The binder, a helical protein of 65 residues, covers a patch of strands and loops on a glutamine amidotransferase, where nonpolar side chains lie beside an aspartate and exposed backbone. Every structure and outcome here comes from computer prediction, not from measurement.

Target sequence: MRTPPPPPPGRPRIGIPVRLSSSRDADPRVGEANELFDYIVDLVRDGGGEPVLLTPDSDGGSDGGGLAETLKGLDGVVLPGGGDLDPRLYGEEPGAECYDVNVEQDALDVAVARGTIEAGLPLLGICRGHQLLNVLYGGTLVQDMADGPVTHHEPAAGGAAIGGGEGGAAGAWAWHDVDIIPGSKVGRLYASRGTAQGLTVRIASGHHQAVARVADGLIVTAVAGDGTVEALEDPARWVASVQWHPEVLELPAQERVAPFRAFVEACYYRQNGSMSYQENIG

Starting binder: MSEEEKRAIAEFLRRMIERAREEEDREAIRNILKLVRGTAALFAGNPVLDEIYRQAREVAERRLR

Structure prediction before any mutation:
């Protein structure tokens, strides 16, 4: 017997790989990343999606086939921020400034990203997720950014105060402008912020690594004032990423939810035959 | 794409080319020009943008050789 028709579309189901690193007293940035993860889950929900947390068991661990089946029920994926990728993924040895390198986390996130792309699902990378997409496509990262004319993270006042402690860490963002290509995937996430002069958005930044060599299959869709690559996309499919943090509580609620609502809408149109999100590519 | 959107994209890209002409850091120039050239995959067939892409090629030849 042929399978019954799918149920009517509901809230798009958005996969989010879980954080595997736990808070440790050695590096407060892990705790900050876990808080930001929770904000992303809430913003997917507030943006109209149904968050689905993806664990290592769902990536095909012991039974060998579970990730493709798990992705079958999804409509899109968000890759959250986090610690540094293992530089061996892009052919380098870890330097002294790498933190929270977690090979189990890398394995989960790579498997989820690769499977999402293979399934043709929309994929949005945030901060670490932006860096992971570049590496997955064959690019490289700067393991630790040099000081320059644009500040991309606030310096720590001491080891334990990296990120300014829990309260201070949450509030200690570097703020700078990014210039975004109008009409790109990320440009559409931020379209309400556009003017006659283009699309320049002031964003919250908290990263010490950055894209170095952009992968051949990706295009640059945003840059900071110092030329740092701040957004990437795959022109052949809905895959896009931002280096900044749209989820920070220092932004008004409507500014936080708007890019997630737009992403969920892209997932919705893919769910319903995707009649509109490709129309604006000239 | 509306004429207003075409104009906004063209003006944005002209500003990016001017930034690349004035920039001193080679990696920044490369990234800005990758941004400009990436729009070819997004906005093909616009004659105003064809001139912009020609200018981007000139900047790359002059600044990144």
């Amino acid at each position: 017997m042929r399978t019954p028709p799918p149920p009517p579309p509901g809230r798009p189901r958005i996969g989010i790989p879980v954080r595997l690193s736990s808070s440790r007293d050695a590096d407060p940035r892990v705790g900050e990343a876990n808080e930001l993860f929770d904000y992303i889950v809430d913003l997917v929900r507030d943006g109209g999606g149904e968050p689905v947390l993806l664990t290592p068991d769902s990536d095909g661990g012991s039974d060998g086939g579970g990730l493709a089946e798990t992705l079958k029920g999804l409509d899109g994926v968000v890759l959250p921020g986090g610690g540094d990728l293992d530089p061996r993924l892009y052919g380098e040895e870890p330097g002294a400034e790498c933190y929270d390198v977690n090979v189990e986390q890398d394995a989960l996130d790579v498997a989820v990203a690769r499977g999402t792309i293979e399934a043709g699902l929309p994929l949005l990378g945030i901060c670490r997720g932006h860096q992971l997409l570049n590496v997955l496509y064959g690019g490289t990262l700067v393991q630790d950014m040099a000081d320059g004319p644009v500040t991309h993270h606030e310096p720590a006042a001491g080891g334990a105060a990296i990120g300014g402690g829990e309260g201070g860490a949450a509030g200690a963002w570097a703020w700078h402008d990014v210039d975004i290509i109008p009409g790109s995937k990320v440009g559409r996430l931020y379209a309400s912020r556009g003017t006659a002069q283009g699309l320049t958005v002031r964003i919250a930044s908290g990263h010490h690594q950055a894209v170095a060599r952009v992968a051949d299959g990706l295009i640059v869709t945003a840059v900071a004032g110092d030329g740092t690559v701040e957004a990437l996309e795959d022109p052949a499919r809905w895959v896009a990423s931002v280096q900044w943090h749209p989820e920070v509580l220092e932004l008004p609620a409507q500014e936080r939810v708007a890019p997630f609502r737009a992403f969920v809408e892209a997932c919705y149109y893919r769910q319903n035959g995707s009649m509109s999100y490709q129309e604006n590519i000239g | 794409m509306s004429e207003e959107e075409k104009r906004a994209i063209a003006e944005f890209l002209r500003r990016m080319i001017e930034r690349a002409r004035e920039e001193e850091d080679r990696e920044a120039i490369r990234n800005i020009l990758k941004l400009v050239r990436g729009t070819a995959a997004l906005f093909a067939g616009n004659p105003v943008l064809d001139e912009i892409y020609r200018q981007a090629r000139e900047v790359a030849e002059r600044r990144l050789r």

Binder helix 1 runs along target residues D179 to P182, while helix 2 covers I181 and the strand from I219 to V223. Below, positions up to 65 are the binder's and higher numbers are the target's. Each design is made from, and compared with, the parent sequence, meaning the best so far.

## Design 1: A8→V and F12→Y

In helix 1, A8 grazes target A196, and F12 lies against D179, I180, I181 and P182. Does this variant hold the target more tightly?

Result: Seemingly not; its predicted grip loosens greatly. V8 rests on A196, while Y12 hydrogen-bonds to the backbone of D179 and I180 but leaves P182. Burying a hydroxyl may cost more than those bonds repay, though either substitution could be responsible.

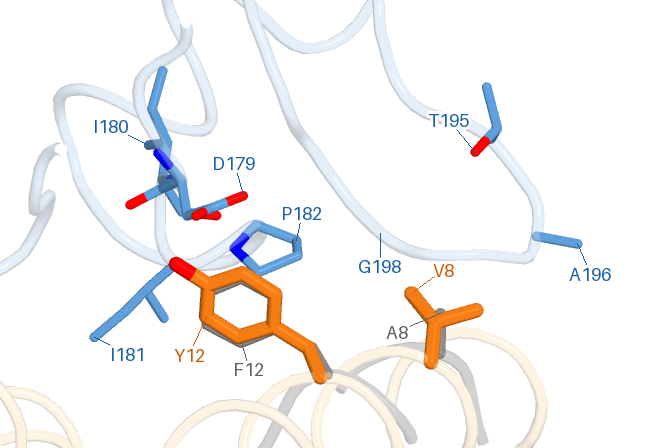
F12→Y and A8→V near target D179 to P182 and A196, with old side chains gray, new ones orange and target residues blue. Dashes in these pictures mark polar contacts in a single prediction; the description keeps to bonds found in a majority of the models.

## Design 2: L35→F

L35, in helix 2, nestles among target I181, V220, A222 and V223. Briefly: what does phenylalanine do to binding?

Result: It severely impairs predicted binding, and the binder cannot be placed reliably. The rigid ring is probably too bulky for this site.

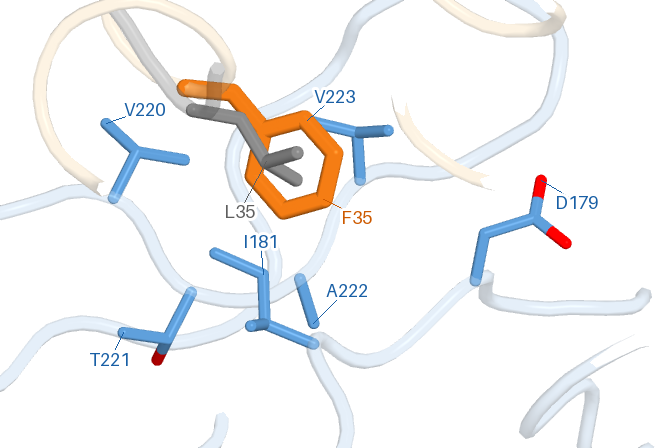
L35→F among target I181, V220, A222 and V223.

## Design 3: N31→M and A60→V

N31, in helix 2, hydrogen-bonds to the backbone of target G227 and touches V229; A60, in helix 3, makes no lasting contact. Might these substitutions reduce the hold?

Result: Yes, the modelled hold is reduced. M31 meets V223, G225 and G227 without the hydrogen bond. The binder shifts, gaining an E5 salt bridge to target R188, among other contacts, but drawing F12 and M16 off D179. Losing the amide is a plausible cause, although it is not tested alone.

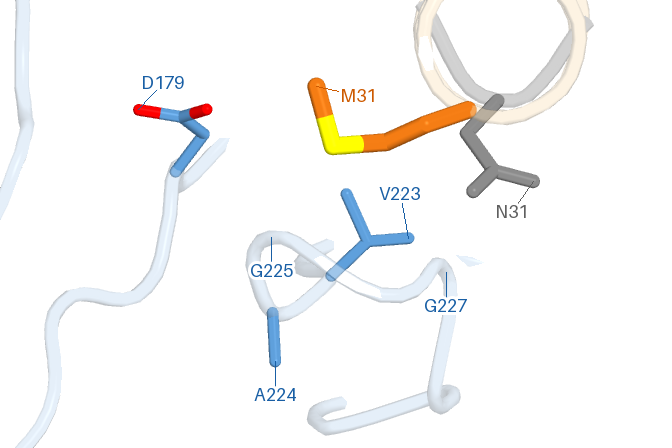
N31→M near target V223, G225 and G227, with the old binder overlaid on the new pose.

## Design 4: K34→I

K34, in helix 2, leans on target V220. Does the isoleucine variant grip more tightly?

Result: Seemingly not; its computed grip loosens. I34 still touches V220, so the contacts leave the decline unexplained.

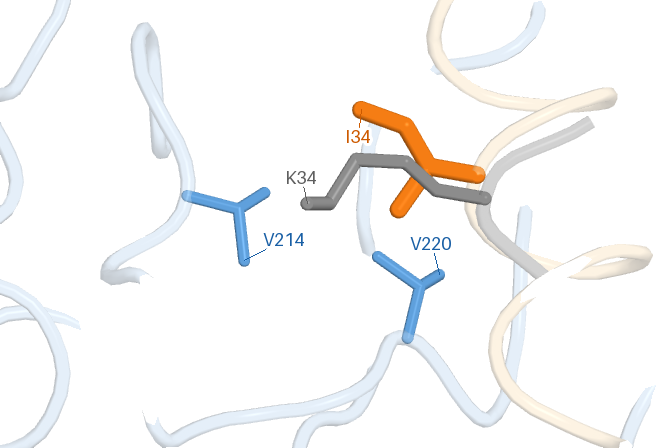
K34→I beside target V214 and V220.

## Design 5: N31→M and L35→R

N31 bonds to the backbone of target G227, and L35 occupies the nonpolar site between I181 and V220. In short, how does binding respond?

Result: It is predicted to suffer badly, and no dependable binding arrangement emerges. Burying arginine's charge is probably costly, but N31→M may contribute too.

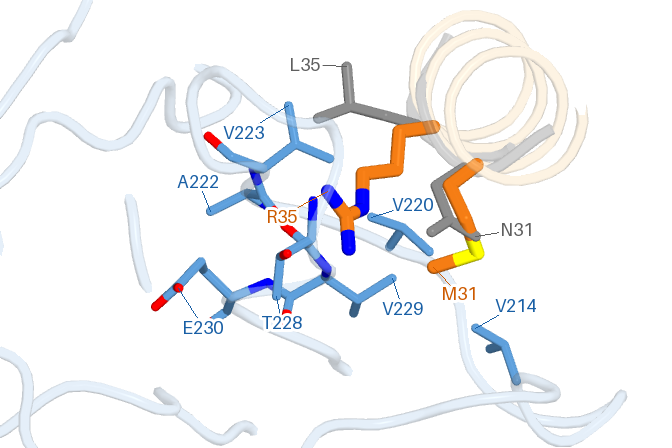
L35→R and N31→M near target V220, A222 and V229, with the variant overlaid on the parent's pose.

## Design 6: F12→I and F43→L

F12 covers target D179 to P182, while F43, in helix 2, touches I181 and G183. Does replacing both rings weaken the hold?

Result: Yes, the expected hold is far weaker, and the binder's position becomes uncertain. Smaller side chains may cover this stretch poorly, though their separate effects are unknown.

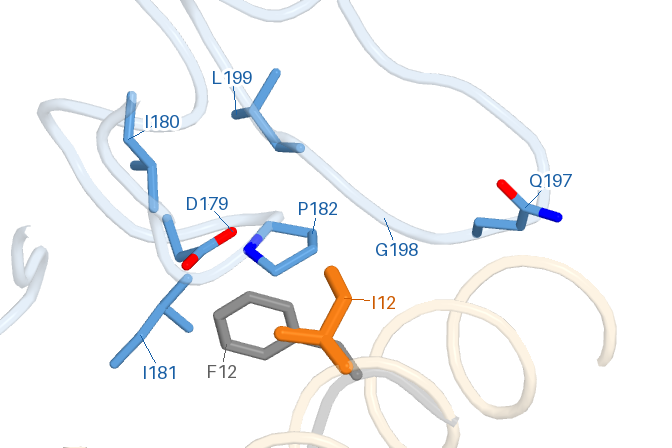
F12→I beside target D179 to P182, with the variant overlaid on the parent's pose.

## Design 7: R15→Q and A44→F

R15, in helix 1, hydrogen-bonds to the backbone of target Q197, and loop residue A44 brushes G282. Does this variant hold on more firmly?

Result: Apparently not; its predicted grip slackens. Q15 keeps the bond, and F44 finds no stable partner. The binder shifts, bringing E5 to target R188 and A8 to P182, while F12 and M16 leave D179. That loss may matter, but neither substitution can be singled out.

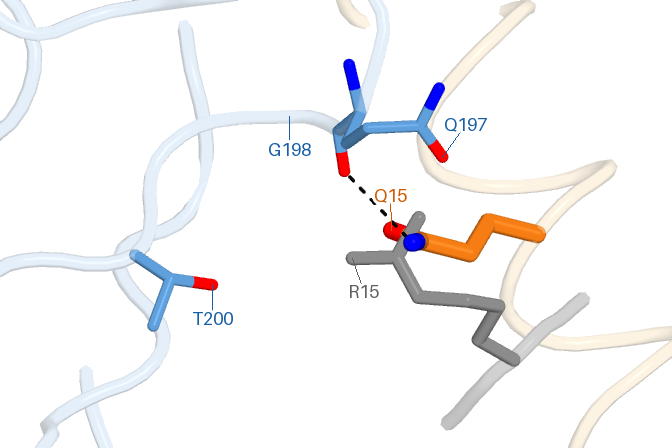
R15→Q near target Q197, G198 and T200.

## Design 8: R19→Q and K34→Q

R19, in helix 1, forms a salt bridge with target D179 and hydrogen-bonds to the backbone of A224 and G225. K34 touches V220. Briefly: two glutamines and binding?

Result: They impair modelled binding. Q34 stays on V220, but Q19 has no lasting contact, and binder F43 leaves I181. The shorter, neutral side chain at 19 is the likelier cause.

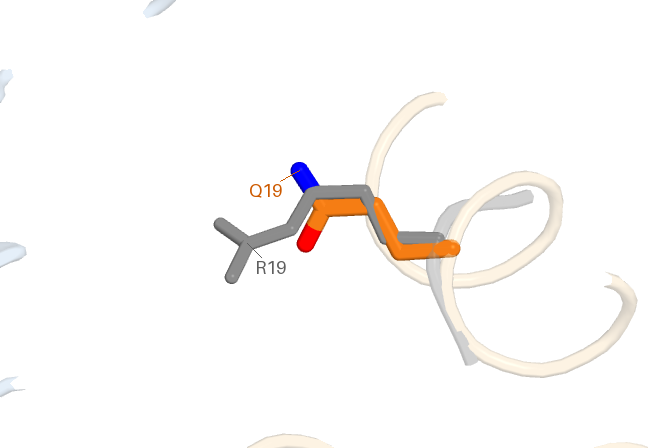
R19→Q, with the old binder overlaid on the new pose and no target residue near enough to draw.

## Design 9: I9→F and A28→Q

I9, in helix 1, rests on target P182; A28, in helix 2, skims D226 and G227. Might this pair lessen the hold?

Result: Yes, the computed hold falls sharply. F9 reaches I181 as well as P182, and Q28 only brushes the target. The binder moves, separating F12 from P182 and breaking the N31 bond to G227. The larger ring may crowd its neighbours, though A28→Q cannot be excluded.

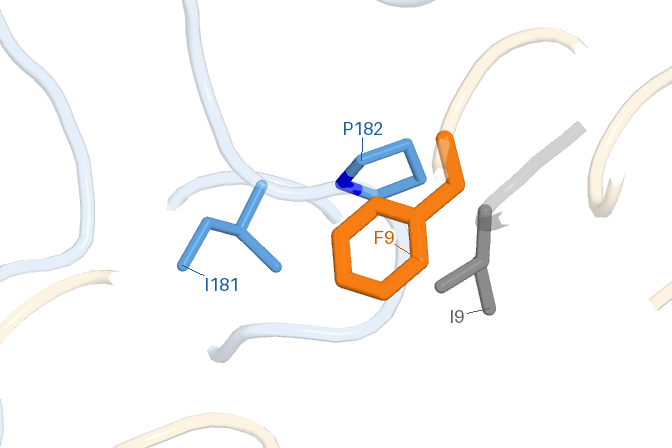
I9→F beside target I181 and P182.

## Design 10: L35→M

L35 sits against target I181, V220, A222 and V223. Does the methionine variant hold on more tightly?

Result: Seemingly yes; predicted binding improves, and this becomes the parent sequence. M35 keeps those partners and adds T221. Its flexible, unbranched chain probably follows the strand in a way phenylalanine cannot.

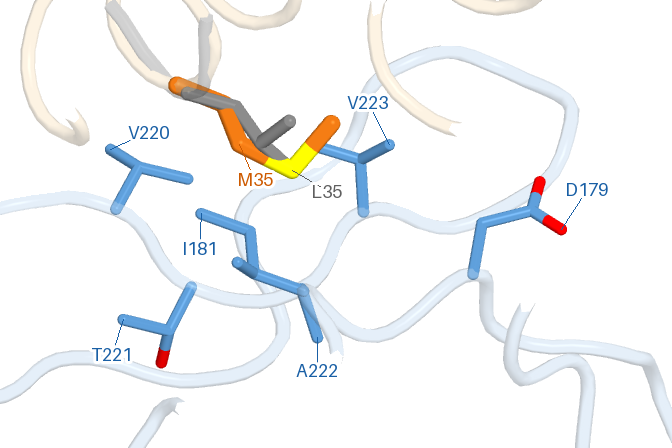
L35→M against target I181 and V220 to V223.

## Design 11: I9→A

I9 lies on the ring of target P182. In brief, what does alanine do to binding?

Result: It greatly impairs expected binding. A9 scarcely reaches P182, suggesting that a methyl group buries too little of the proline.

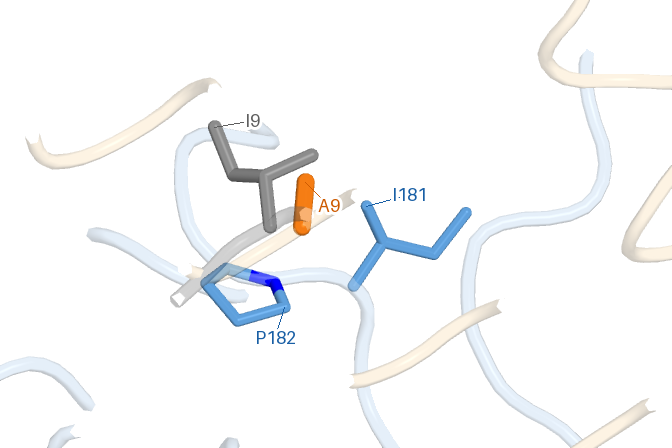
I9→A beside target I181 and P182.

## Design 12: K34→L and M35→L

In the parent sequence, K34 touches target V214 and V220, and M35 spans I181 and V220 to V223. Do two leucines reduce the hold?

Result: No, the predicted hold is about the same, and the parent sequence stays. L34 keeps both valines, while L35 loses T221. Since methionine outdid leucine at 35 earlier, L34 may offset the reversal.

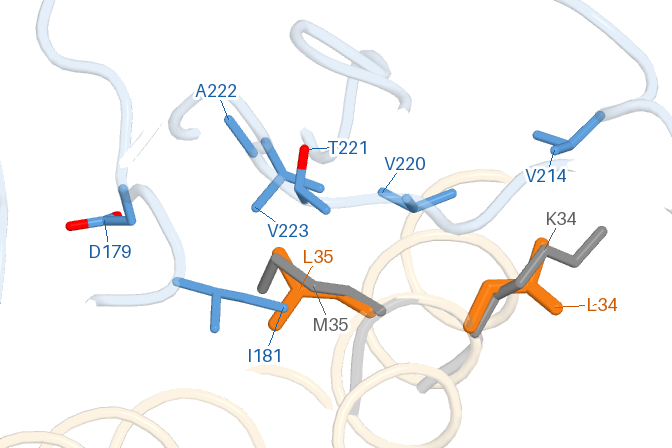
K34→L and M35→L near target I181, V214 and V220 to V223.

## Design 13: E27→K and R65→G

Neither E27, in helix 2, nor the terminal R65 steadily touches the target. Does this variant grip more tightly?

Result: Seemingly yes; its modelled grip tightens, and both substitutions join the parent sequence. Neither new residue makes lasting contact. The binder shifts, pairing E5 with target R188, while K34 leaves V220 and F43 leaves I181. That salt bridge also appears in the poorer designs 3 and 7, so the contacts give no clear explanation.

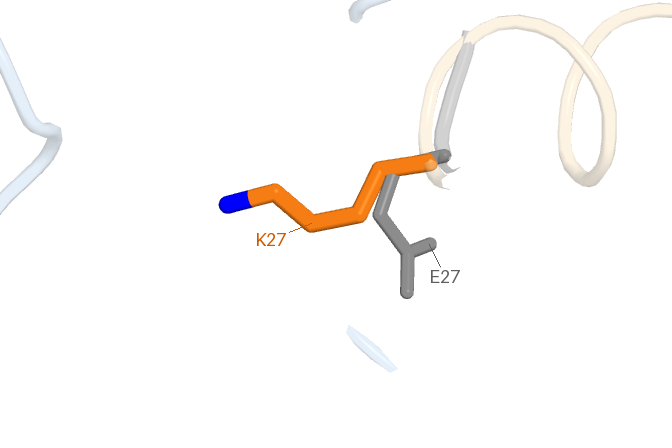
E27→K, with no target residue close enough to show.

## Design 14: A8→E and I9→A

A8 now just brushes target P182, and I9 lightly touches I181 and P182. Briefly: this pair and binding?

Result: It impairs computed binding. Both positions lose touch with the target, and the binder shifts, although F43 regains I181. The decline agrees with design 11, but the share due to E8 is unknown.

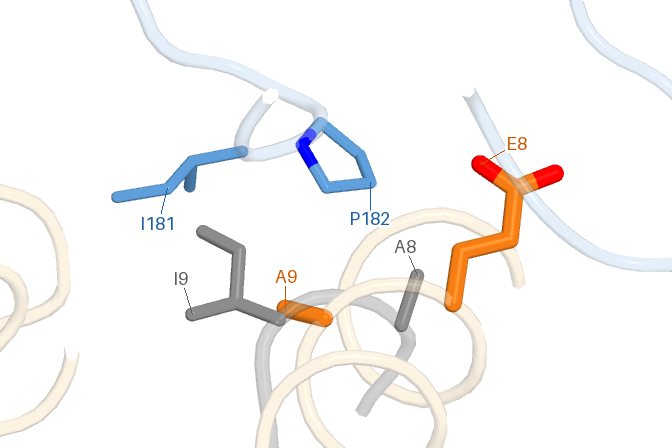
A8→E and I9→A near target I181 and P182.

## Design 15: R19→L

R19 links target D179 to the backbone of A224 and G225. Might leucine weaken the hold?

Result: Yes, the predicted hold is much reduced. L19 merely grazes G225, and the binder shifts. Leucine can form neither the salt bridge nor the hydrogen bonds, which probably also explains design 8, where glutamine loses them.

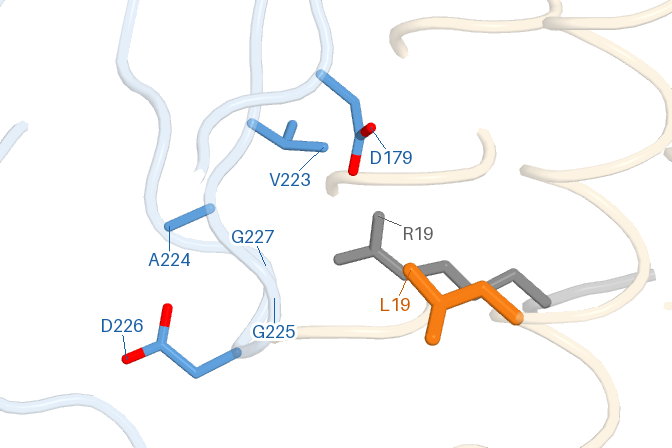
R19→L near target D179, A224 and G225.

## The overall best design

Design 13, carrying E27→K, L35→M and R65→G, is predicted to bind far better than the starting binder, and its interface is modelled with confidence.

Final binder: MSEEEKRAIAEFLRRMIERAREEEDRKAIRNILKMVRGTAALFAGNPVLDEIYRQAREVAERRLG

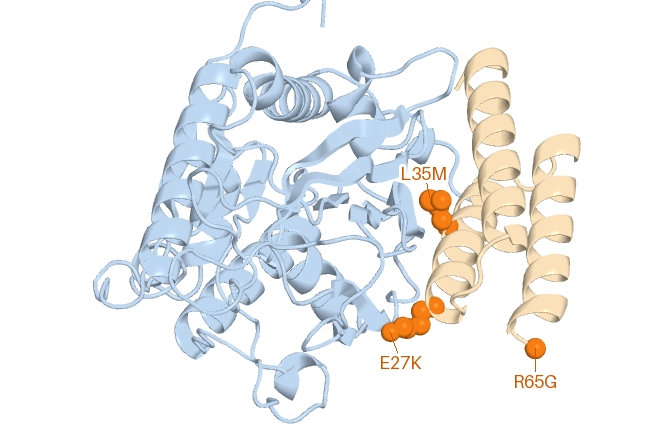
The whole final complex, with the target pale blue, the binder pale orange and side chains changed from the start as orange spheres.

## What this target wants

The predictions favor nonpolar cover over target I181, P182 and the strand around V220. At binder position 35 they prefer flexible methionine, accept leucine and disfavor phenylalanine and probably arginine. They favor isoleucine over alanine at 9. Keeping phenylalanine at 12 and 43 and avoiding a ring at 9 also look best, though that evidence comes from paired substitutions.

Beside this patch, the predictions favor arginine at 19, to pair with target D179 and reach the loop backbone, and probably asparagine at 31, to bond to G227. Lysine or perhaps leucine suits 34, whereas isoleucine does not. K27 and G65 are favored together, for unclear reasons. Above all, the predictions argue against crowding position 35, trimming position 9 or giving up the polar contacts of R19.